A tyrosine sits on a helix of this bacterial ImmA/IrrE family metallo-endopeptidase, offering a binder both an aromatic ring to lean on and a hydroxyl for hydrogen bonding. That protein is our target, and the binder is a 64-residue minibinder. All structures and binding outcomes here are computed predictions, not measurements.

Target sequence: MFANPLTERLADFICGIGIDVRPAHLPDATFLPGLRISDGVIFVDEEKLAHPGDLLHEAGHLAVTDPSMRNTPELATPSDGDEIAAIAWSYAAAKHLDIDPAIVFHEHGYRGSSKALVADFDAERTFGQPLLQYYGMTFEKRQAAENGVPPFPFMVRWLR

Starting binder: RRYKVRVKIGQDSPEDSLYAVVLEAIDADDDNPANFKPVNASYAESAEEIADFLAEQIDRLARR

In silico complex, binder last:
């Protein structure tokens, strides 16, 4: 699908959880370079994709969106809670794929707070994890043990 | 801007002191309860921690 091995690996994961990813030509400017969501599909212009990890961020927004609204022509602007849930989701995906979280939380994103975000997740000081659990997608340590699964960043469900 | 808020507090295990607390908000003029959206959520181990989380988040929301 894509020439860049990292981009191909991310796209394979995202397709595997049930989100459609397609190569495209995106002539107009986009909020994240080379990426656009439409009709529940992530369109990728690989020539314009500056940061392959942004693909996980866009997938995170679709993943935490109510299923009834996920395939709309234009994805709704996320609430503050949904934004931080997508951030936590992106961290979990990076850990699942054994990818350095700095690839998702790169210097040119999050207004320079990317290192703080990674440090908070690495130290288990959670940001958005309780919302992922509220959506039924993961568990904190106590509930994970009761359900016989690993805790966050392990995800029992990748789509809300 | 004016909001209505909704709080969900749950305990996933009866033998566990851990609470899941979710603050949701909706535009004050929106009468459809399906449009409540999460602002933030936290775990809490006591009623005091629940109250502190809600107070912080409601104050933050009120400054919007």
């Amino acid at each position: 699908m894509f020439a860049n091995p990292l981009t191909e690996r991310l796209a394979d994961f995202i397709c595997g959880i049930g989100i459609d990813v397609r190569p495209a030509h995106l002539p107009d400017a986009t909020f994240l370079p080379g990426l656009r969501i439409s009709d529940g599909v992530i369109f990728v212009d690989e020539e314009k994709l500056a940061h392959p990890g942004d693909l996980l961020h866009e997938a995170g927004h679709l993943a935490v969106t109510d299923p009834s609204m996920r395939n709309t022509p234009e994805l709704a602007t996320p609430s503050d809670g949904d934004e931080i849930a997508a951030i936590a989701w992106s961290y979990a995906a990076a850990k699942h794929l054994d990818i350095d979280p700095a690839i998702v939380f790169h210097e040119h994103g999050y207004r320079g707070s990317s290192k703080a975000l990674v440090a908070d997740f690495d130290a288990e000081r959670t940001f958005g994890q309780p919302l992922l659990q509220y959506y039924g997608m993961t568990f904190e340590k106590r509930q994970a043990a009761e359900n016989g699964v690993p805790p966050f960043p392990f995800m029992v469900r990748w789509l809300r | 801007r004016r909001y209505k808020v909704r709080v969900k507090i749950g305990q996933d295990s009866p033998e566990d002191s851990l609470y899941a607390v979710v603050l949701e908000a909706i535009d004050a003029d929106d009468d459809n309860p399906a449009n409540f959206k999460p602002v933030n959520a936290s775990y809490a181990e006591s009623a005091e921690e629940i109250a502190d989380f809600l107070a912080e988040q409601i104050d933050r929301l009120a400054r919007r």

The tyrosine is target Tyr134, and in the starting design it meets Lys8 and Val22 from the binder's first and second strands. The binder's third strand makes backbone hydrogen bonds to target Ser79 and Gly81, then runs past target Pro130 and Leu131. Binder loops supply salt bridges, from Asp16 and Glu45 to target Arg142 and from Arg64 to target Asp80. Each variant makes one substitution in the current lead, meaning the best design so far.

Does binding rise after Y43M, on the binder's third strand?

Result: No, predicted binding stays flat. Binder Tyr43 lies against target Gln129, Pro130, Gln133 and Glu140, with a hydrogen bond to Gln133. Methionine gives up that bond and the Gln129 contact but keeps the other packing, which may be enough to compensate. The starting design remains the current lead.

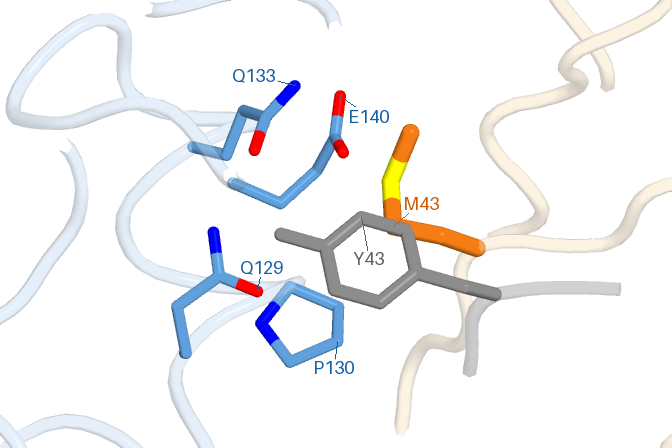
Y43M, with the old side chain in gray, the new one in orange, and target Gln129, Pro130, Gln133 and Glu140 in blue. Here and below, any dashes link polar atoms that lie close in one sampled model; the text follows the consensus of the predictions, so the two can differ.

Is D12L, in a binder loop, harmful or helpful?

Result: Helpful, apparently, with a large predicted gain. The aspartate hydrogen-bonds to target Gln133 and touches target Gln143. Leucine instead rests against Gln133, and binder Leu18 picks up contact with target Arg142. Burying a charge means stripping away its water, so a nonpolar side chain may settle here more cheaply. D12L is carried forward.

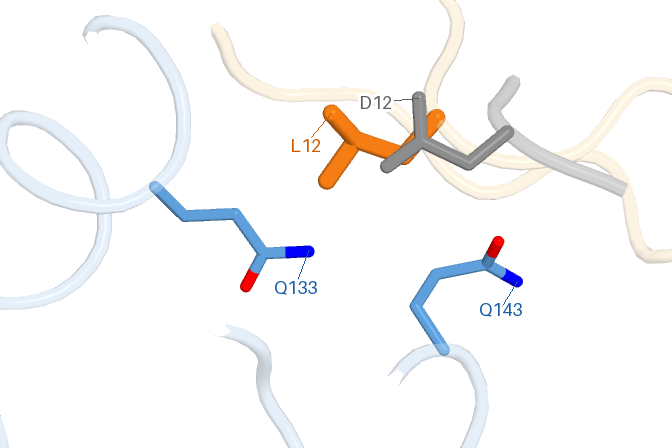
D12L beside target Gln133 and Gln143.

Could the loop substitution E45L cost the binder some of its grip on the target?

Result: Yes, the modelled grip loosens sharply. Binder Glu45 forms a salt bridge with target Arg142, whereas leucine finds no lasting partner. The binder also shifts, losing the packing of its Lys8 on target Tyr134 and its Leu12 on target Gln133. The damage may owe more to this wider rearrangement than to the missing bridge alone.

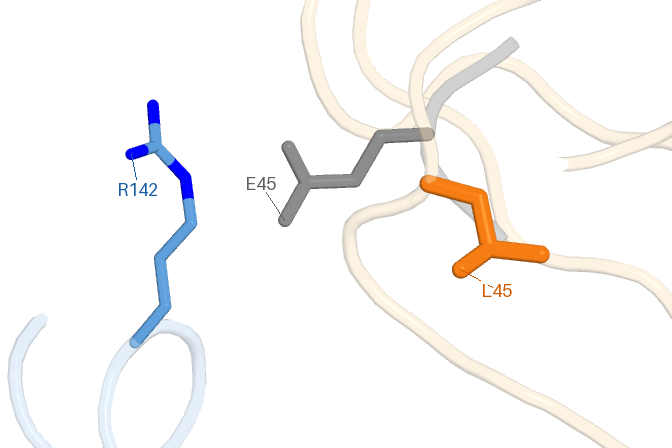
E45L with target Arg142.

What does V22R, on the second strand, do to the strength of the complex?

Result: It greatly weakens the predicted complex. In the current lead, binder Val22 nestles against target Leu131 and Tyr134. With arginine, the binder cannot be placed reliably, so there are no new contacts to read. A long, charged side chain is probably a poor match for this hydrophobic patch.

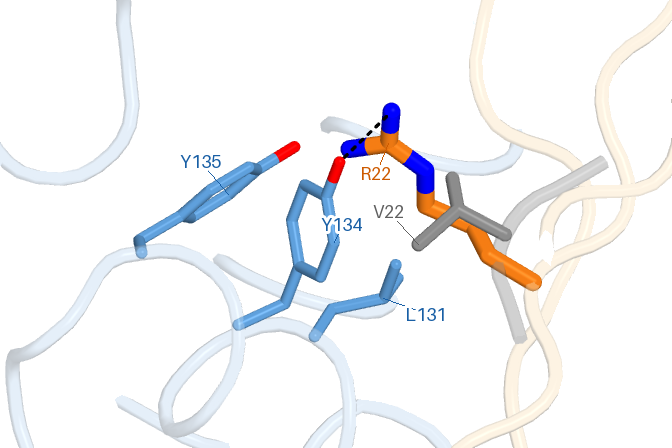
V22R near target Leu131, Tyr134 and Tyr135.

Does binding rise after K37R, on the third strand?

Result: Yes, it is predicted to rise. Binder Lys37 leans on target Ser79, while arginine forms a salt bridge with target Asp82. Both side chains are positive, so the advantage probably comes from geometry: arginine reaches slightly farther, and its flat guanidinium group pairs well with a carboxylate. K37R joins D12L in the current lead.

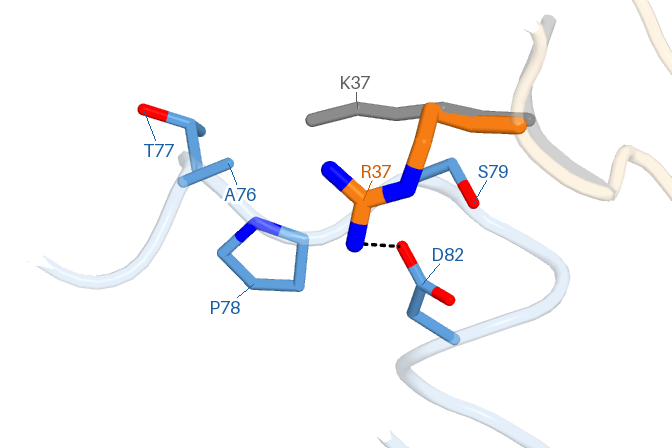
K37R among target Ala76, Thr77, Pro78, Ser79 and Asp82.

Is R37L, at the same position, harmful or helpful?

Result: Harmful, according to the prediction. Leucine can rest against target Ser79 but has no charge to offer target Asp82. Elsewhere, binder Ala20 loses touch with target Tyr134. Nonpolar packing seems an inadequate replacement for the salt bridge.

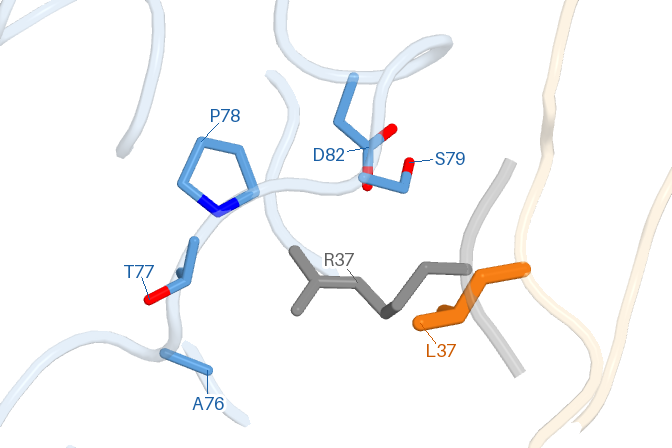
R37L with target Ser79, Asp82 and their neighbors.

Could E45W, in a loop, cost the binder some of its grip?

Result: No, the computed grip stays much as before. Tryptophan drops the salt bridge to target Arg142 and makes no stable contact of its own. Meanwhile, binder Asp16 takes over from binder Leu18 in packing against that arginine. The Glu45 bridge thus appears dispensable in this design, though the contacts do not explain why tryptophan is tolerated where leucine fares badly. The current lead keeps Glu45.

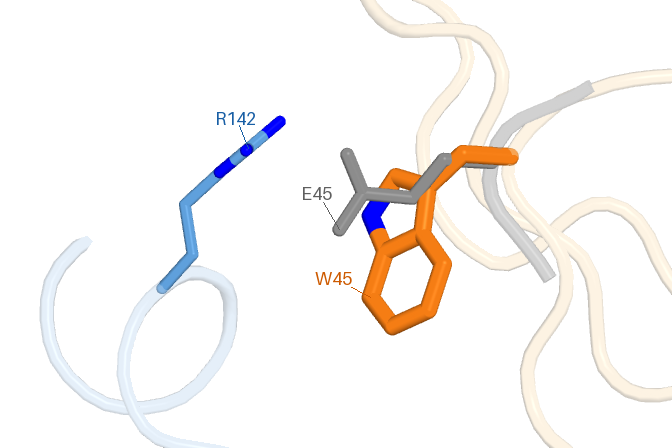
E45W with target Arg142.

What does R37N, on the third strand, do to the strength of the complex?

Result: It weakens the modelled complex by a wide margin. Short, neutral asparagine loses the bridge to target Asp82 and only grazes target Ser79. Other contacts reshuffle too: binder Lys8 gains a hydrogen bond to target Tyr134, but binder Ala20 and Val22 lose their packing on target Tyr134 and Leu131, respectively. Offering neither charge pairing nor much packing may be why asparagine costs so much.

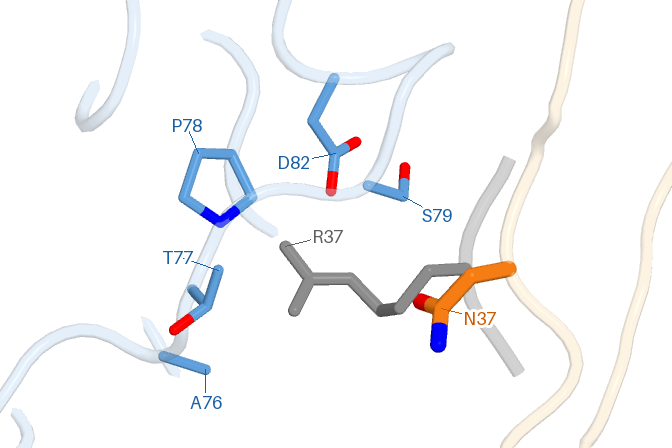
R37N near target Ser79, Asp82 and adjacent residues.

Does binding rise after the loop substitution L12Y?

Result: No, expected binding holds level. Binder Leu12 touches target Gln133. Tyrosine keeps that contact and adds both packing and a backbone hydrogen bond with target Gln143. The additions bring no clear benefit, a reminder that more contact need not mean a better design. Leu12 stays.

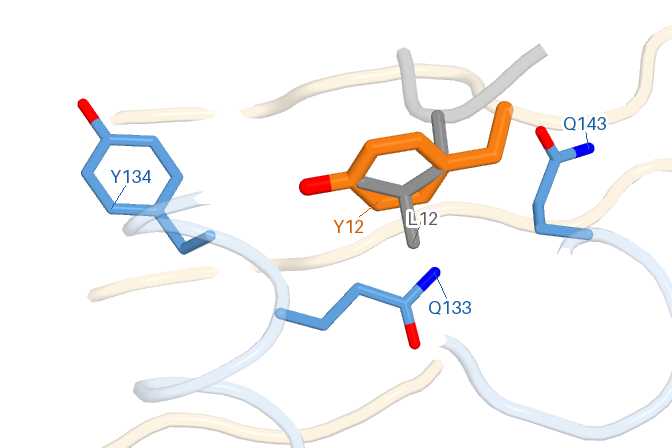
L12Y beside target Gln133, Tyr134 and Gln143.

Is P38S, on the third strand, harmful or helpful?

Result: Harmful, apparently, and the predicted loss is large. Binder Pro38 fits against target Gly81, Asp82 and Leu131, with backbone hydrogen bonds to target Ser79 and Gly81. Serine merely brushes Ser79, and the binder moves on the target. Proline's ring both supplies nonpolar surface and restricts the backbone, so it plausibly holds this stretch in position for those bonds.

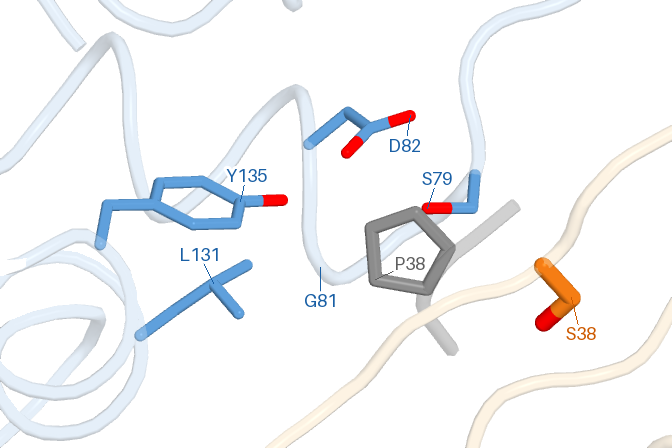
P38S among target Ser79, Gly81, Asp82, Leu131 and Tyr135.

Could A20L, on the second strand, cost the binder some of its grip?

Result: No, the predicted grip tightens. Binder Ala20 reaches only target Tyr134, while leucine spreads across target Pro130, Gln133 and Tyr134, probably filling space left open along the helix. Binder Lys8 also gains a hydrogen bond to Tyr134, binder Leu12 switches from target Gln133 to Gln143, and binder Val22 lets go of target Leu131. A20L is carried forward alongside D12L and K37R.

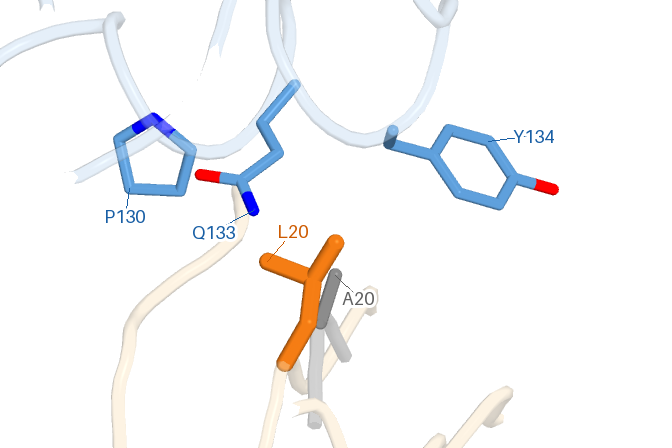
A20L with target Pro130, Gln133 and Tyr134.

What does Y43M do to the strength of the complex in this updated lead?

Result: Nothing notable in the prediction. Binder Tyr43 now also touches target Thr126 and hydrogen-bonds to both target Gln129 and Gln133. Methionine retains only the packing against target Pro130, Gln133 and Glu140. The same outcome in two backgrounds suggests that the tyrosine's hydrogen bonds add little, perhaps because water serves those glutamines about as well. Tyr43 remains.

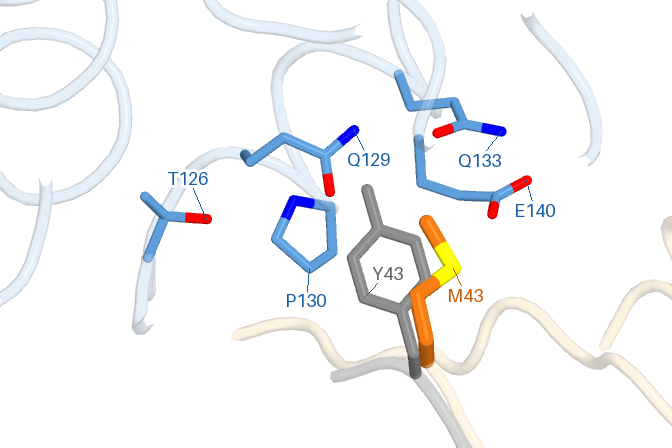
Y43M with target Thr126, Gln129, Pro130, Gln133 and Glu140.

Does binding rise after L12F, in a binder loop?

Result: No, computed binding falls. In the current lead, binder Leu12 lies against target Gln143 and shares a backbone hydrogen bond with it. Phenylalanine touches target Gln133 and Gln143 but lacks that bond, and binder Leu20 loses contact with Gln133. These losses may explain the drop. Ring size alone seems unlikely to, since tyrosine is tolerated here, albeit in an earlier lead.

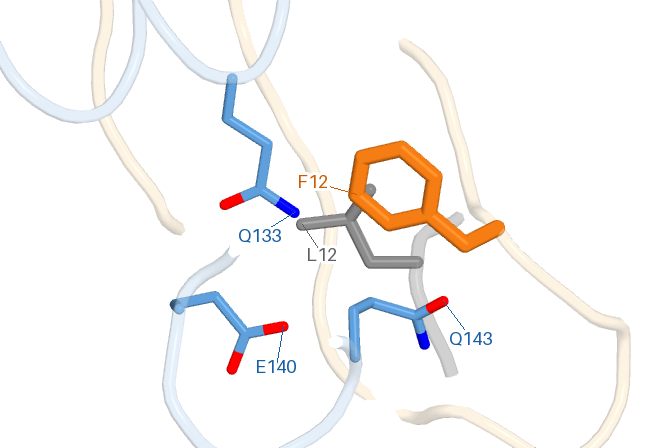
L12F beside target Gln133, Glu140 and Gln143.

Is L12S, at the same position, harmful or helpful?

Result: Harmful, as modelled. Serine still touches target Gln143, but the backbone hydrogen bond seen with leucine disappears. A small polar side chain offers less packing surface and may leave the loop less well positioned for that bond.

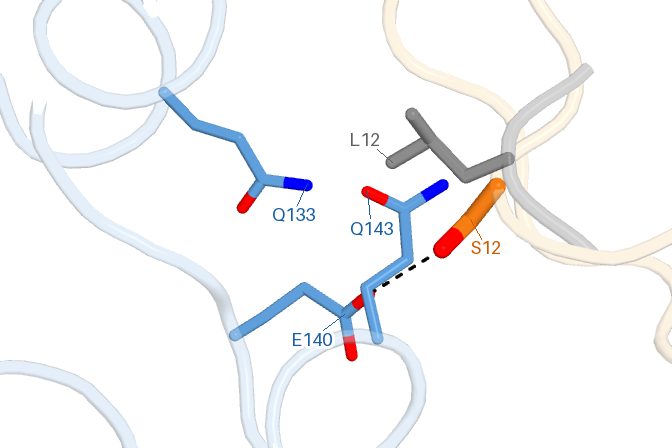
L12S near target Gln133, Glu140 and Gln143.

Could F36Y, just before the third strand, cost the binder some of its grip?

Result: No, the expected grip is about the same. Neither phenylalanine nor tyrosine keeps in touch with the target from this loop position, so the added hydroxyl presumably has nothing to engage across the interface. Phe36 stays.

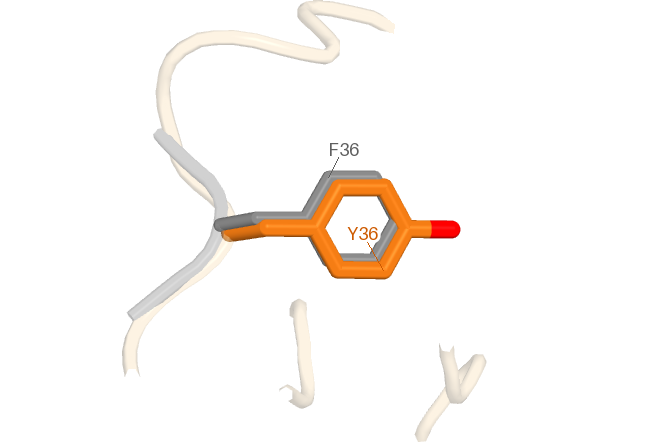
F36Y, with no target residue close enough to be drawn.

What does R64W, at the binder's C-terminus, do to the strength of the complex?

Result: It is predicted to weaken it. Binder Arg64 forms a salt bridge with target Asp80, which tryptophan hardly reaches. Binder Pro38 trades packing on target Gly81 for target Tyr135, and binder Asn40 meets target Ile84. Those contacts apparently fail to make up for the lost charge pair.

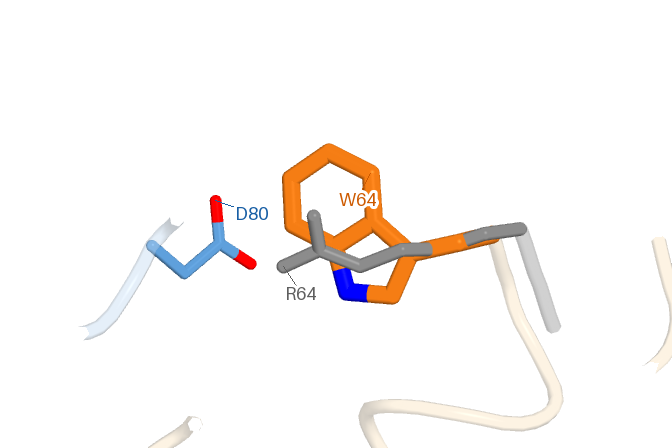
R64W with target Asp80.

Does binding rise after the loop substitution D16E?

Result: No, modelled binding stays flat. Aspartate and glutamate each form a salt bridge with target Arg142. The loop and the long arginine side chain can probably accommodate an extra methylene while keeping the charges paired. The current lead keeps Asp16.

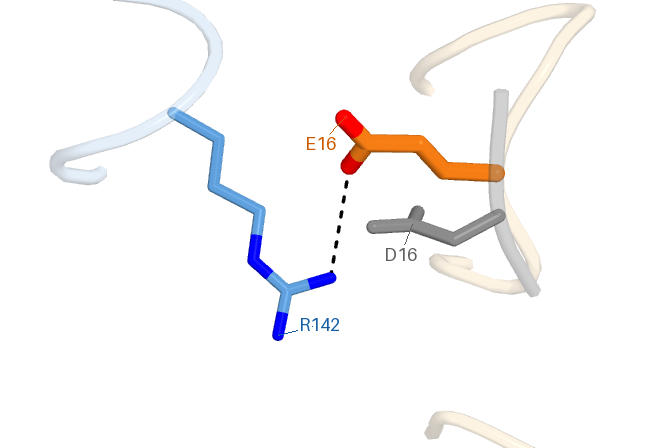
D16E beside target Arg142.

Is V39Q, on the third strand, harmful or helpful?

Result: Neither, going by the prediction. Binder Val39 hydrogen-bonds to target Gly81 through the main chains of both residues, and glutamine does the same. Binder Arg37 slips off target Ser79 at no evident cost. Because the bond to Gly81 uses no side-chain atoms, this position may allow some freedom. Val39 is retained.

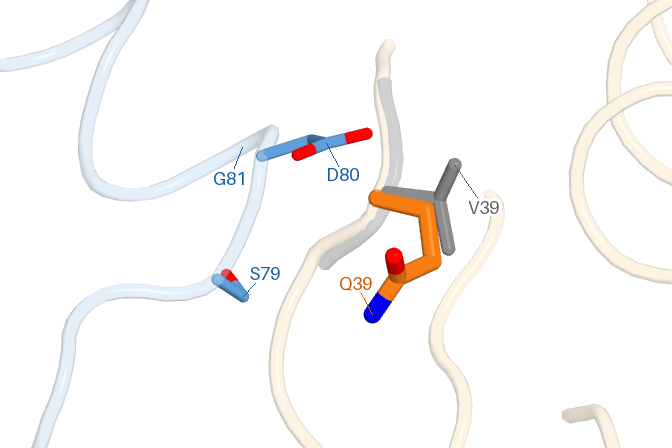
V39Q near target Ser79, Asp80 and Gly81.

Could L20I, on the second strand, cost the binder some of its grip?

Result: No, the predicted grip holds steady. Isoleucine keeps leucine's contacts with target Gln133 and Tyr134 but misses target Pro130. Binder Val22 regains target Leu131, while binder Ala41 and Tyr43 lose packing on Pro130 and Gln133, respectively. The two equally sized hydrophobic side chains seem to serve about equally well, and Leu20 stays.

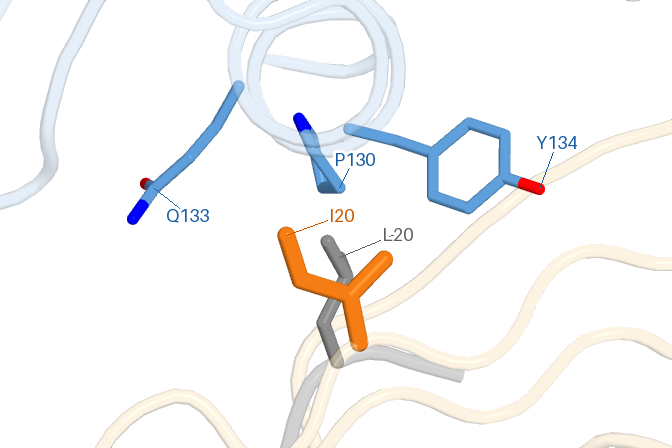
L20I with target Pro130, Gln133 and Tyr134.

The best design of the series combines D12L, A20L and K37R. It is predicted to bind far better than the starting design, and its interface is modelled with confidence.

Final binder: RRYKVRVKIGQLSPEDSLYLVVLEAIDADDDNPANFRPVNASYAESAEEIADFLAEQIDRLARR

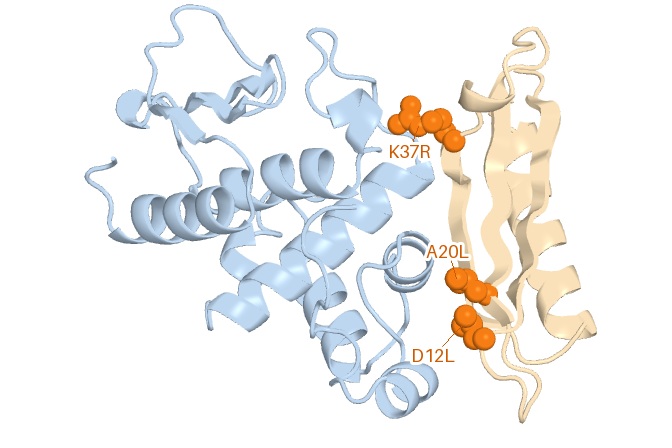
The whole final complex, with the target in pale blue, the binder in pale orange, and the side chains changed by D12L, A20L and K37R as orange spheres.

So what does this target want from a binder? Along the target helix bearing Pro130, Leu131 and Tyr134, the predictions favor hydrophobic cover: leucine or isoleucine at binder position 20 and valine at 22, where arginine is very costly. Binder Lys8 and Ala41 also meet this helix, though neither is varied here. Position 43 accepts tyrosine or methionine. At position 12, near target Gln133 and Gln143, leucine is favored over aspartate, serine and phenylalanine, with tyrosine matching it in the one background tried.

At the target's acidic stretch around Asp80 and Asp82, the predictions favor arginines at binder positions 37 and 64, with proline at 38 and backbone hydrogen bonds to target Gly81. They argue against trading either arginine for a neutral side chain, or the proline for serine. Positions 36 and 39 look more forgiving.

Facing target Arg142, the predictions accept either acidic residue at binder position 16. At 45, they support keeping glutamate, tolerate tryptophan and strongly disfavor leucine, which comes with a shift in how the whole binder sits.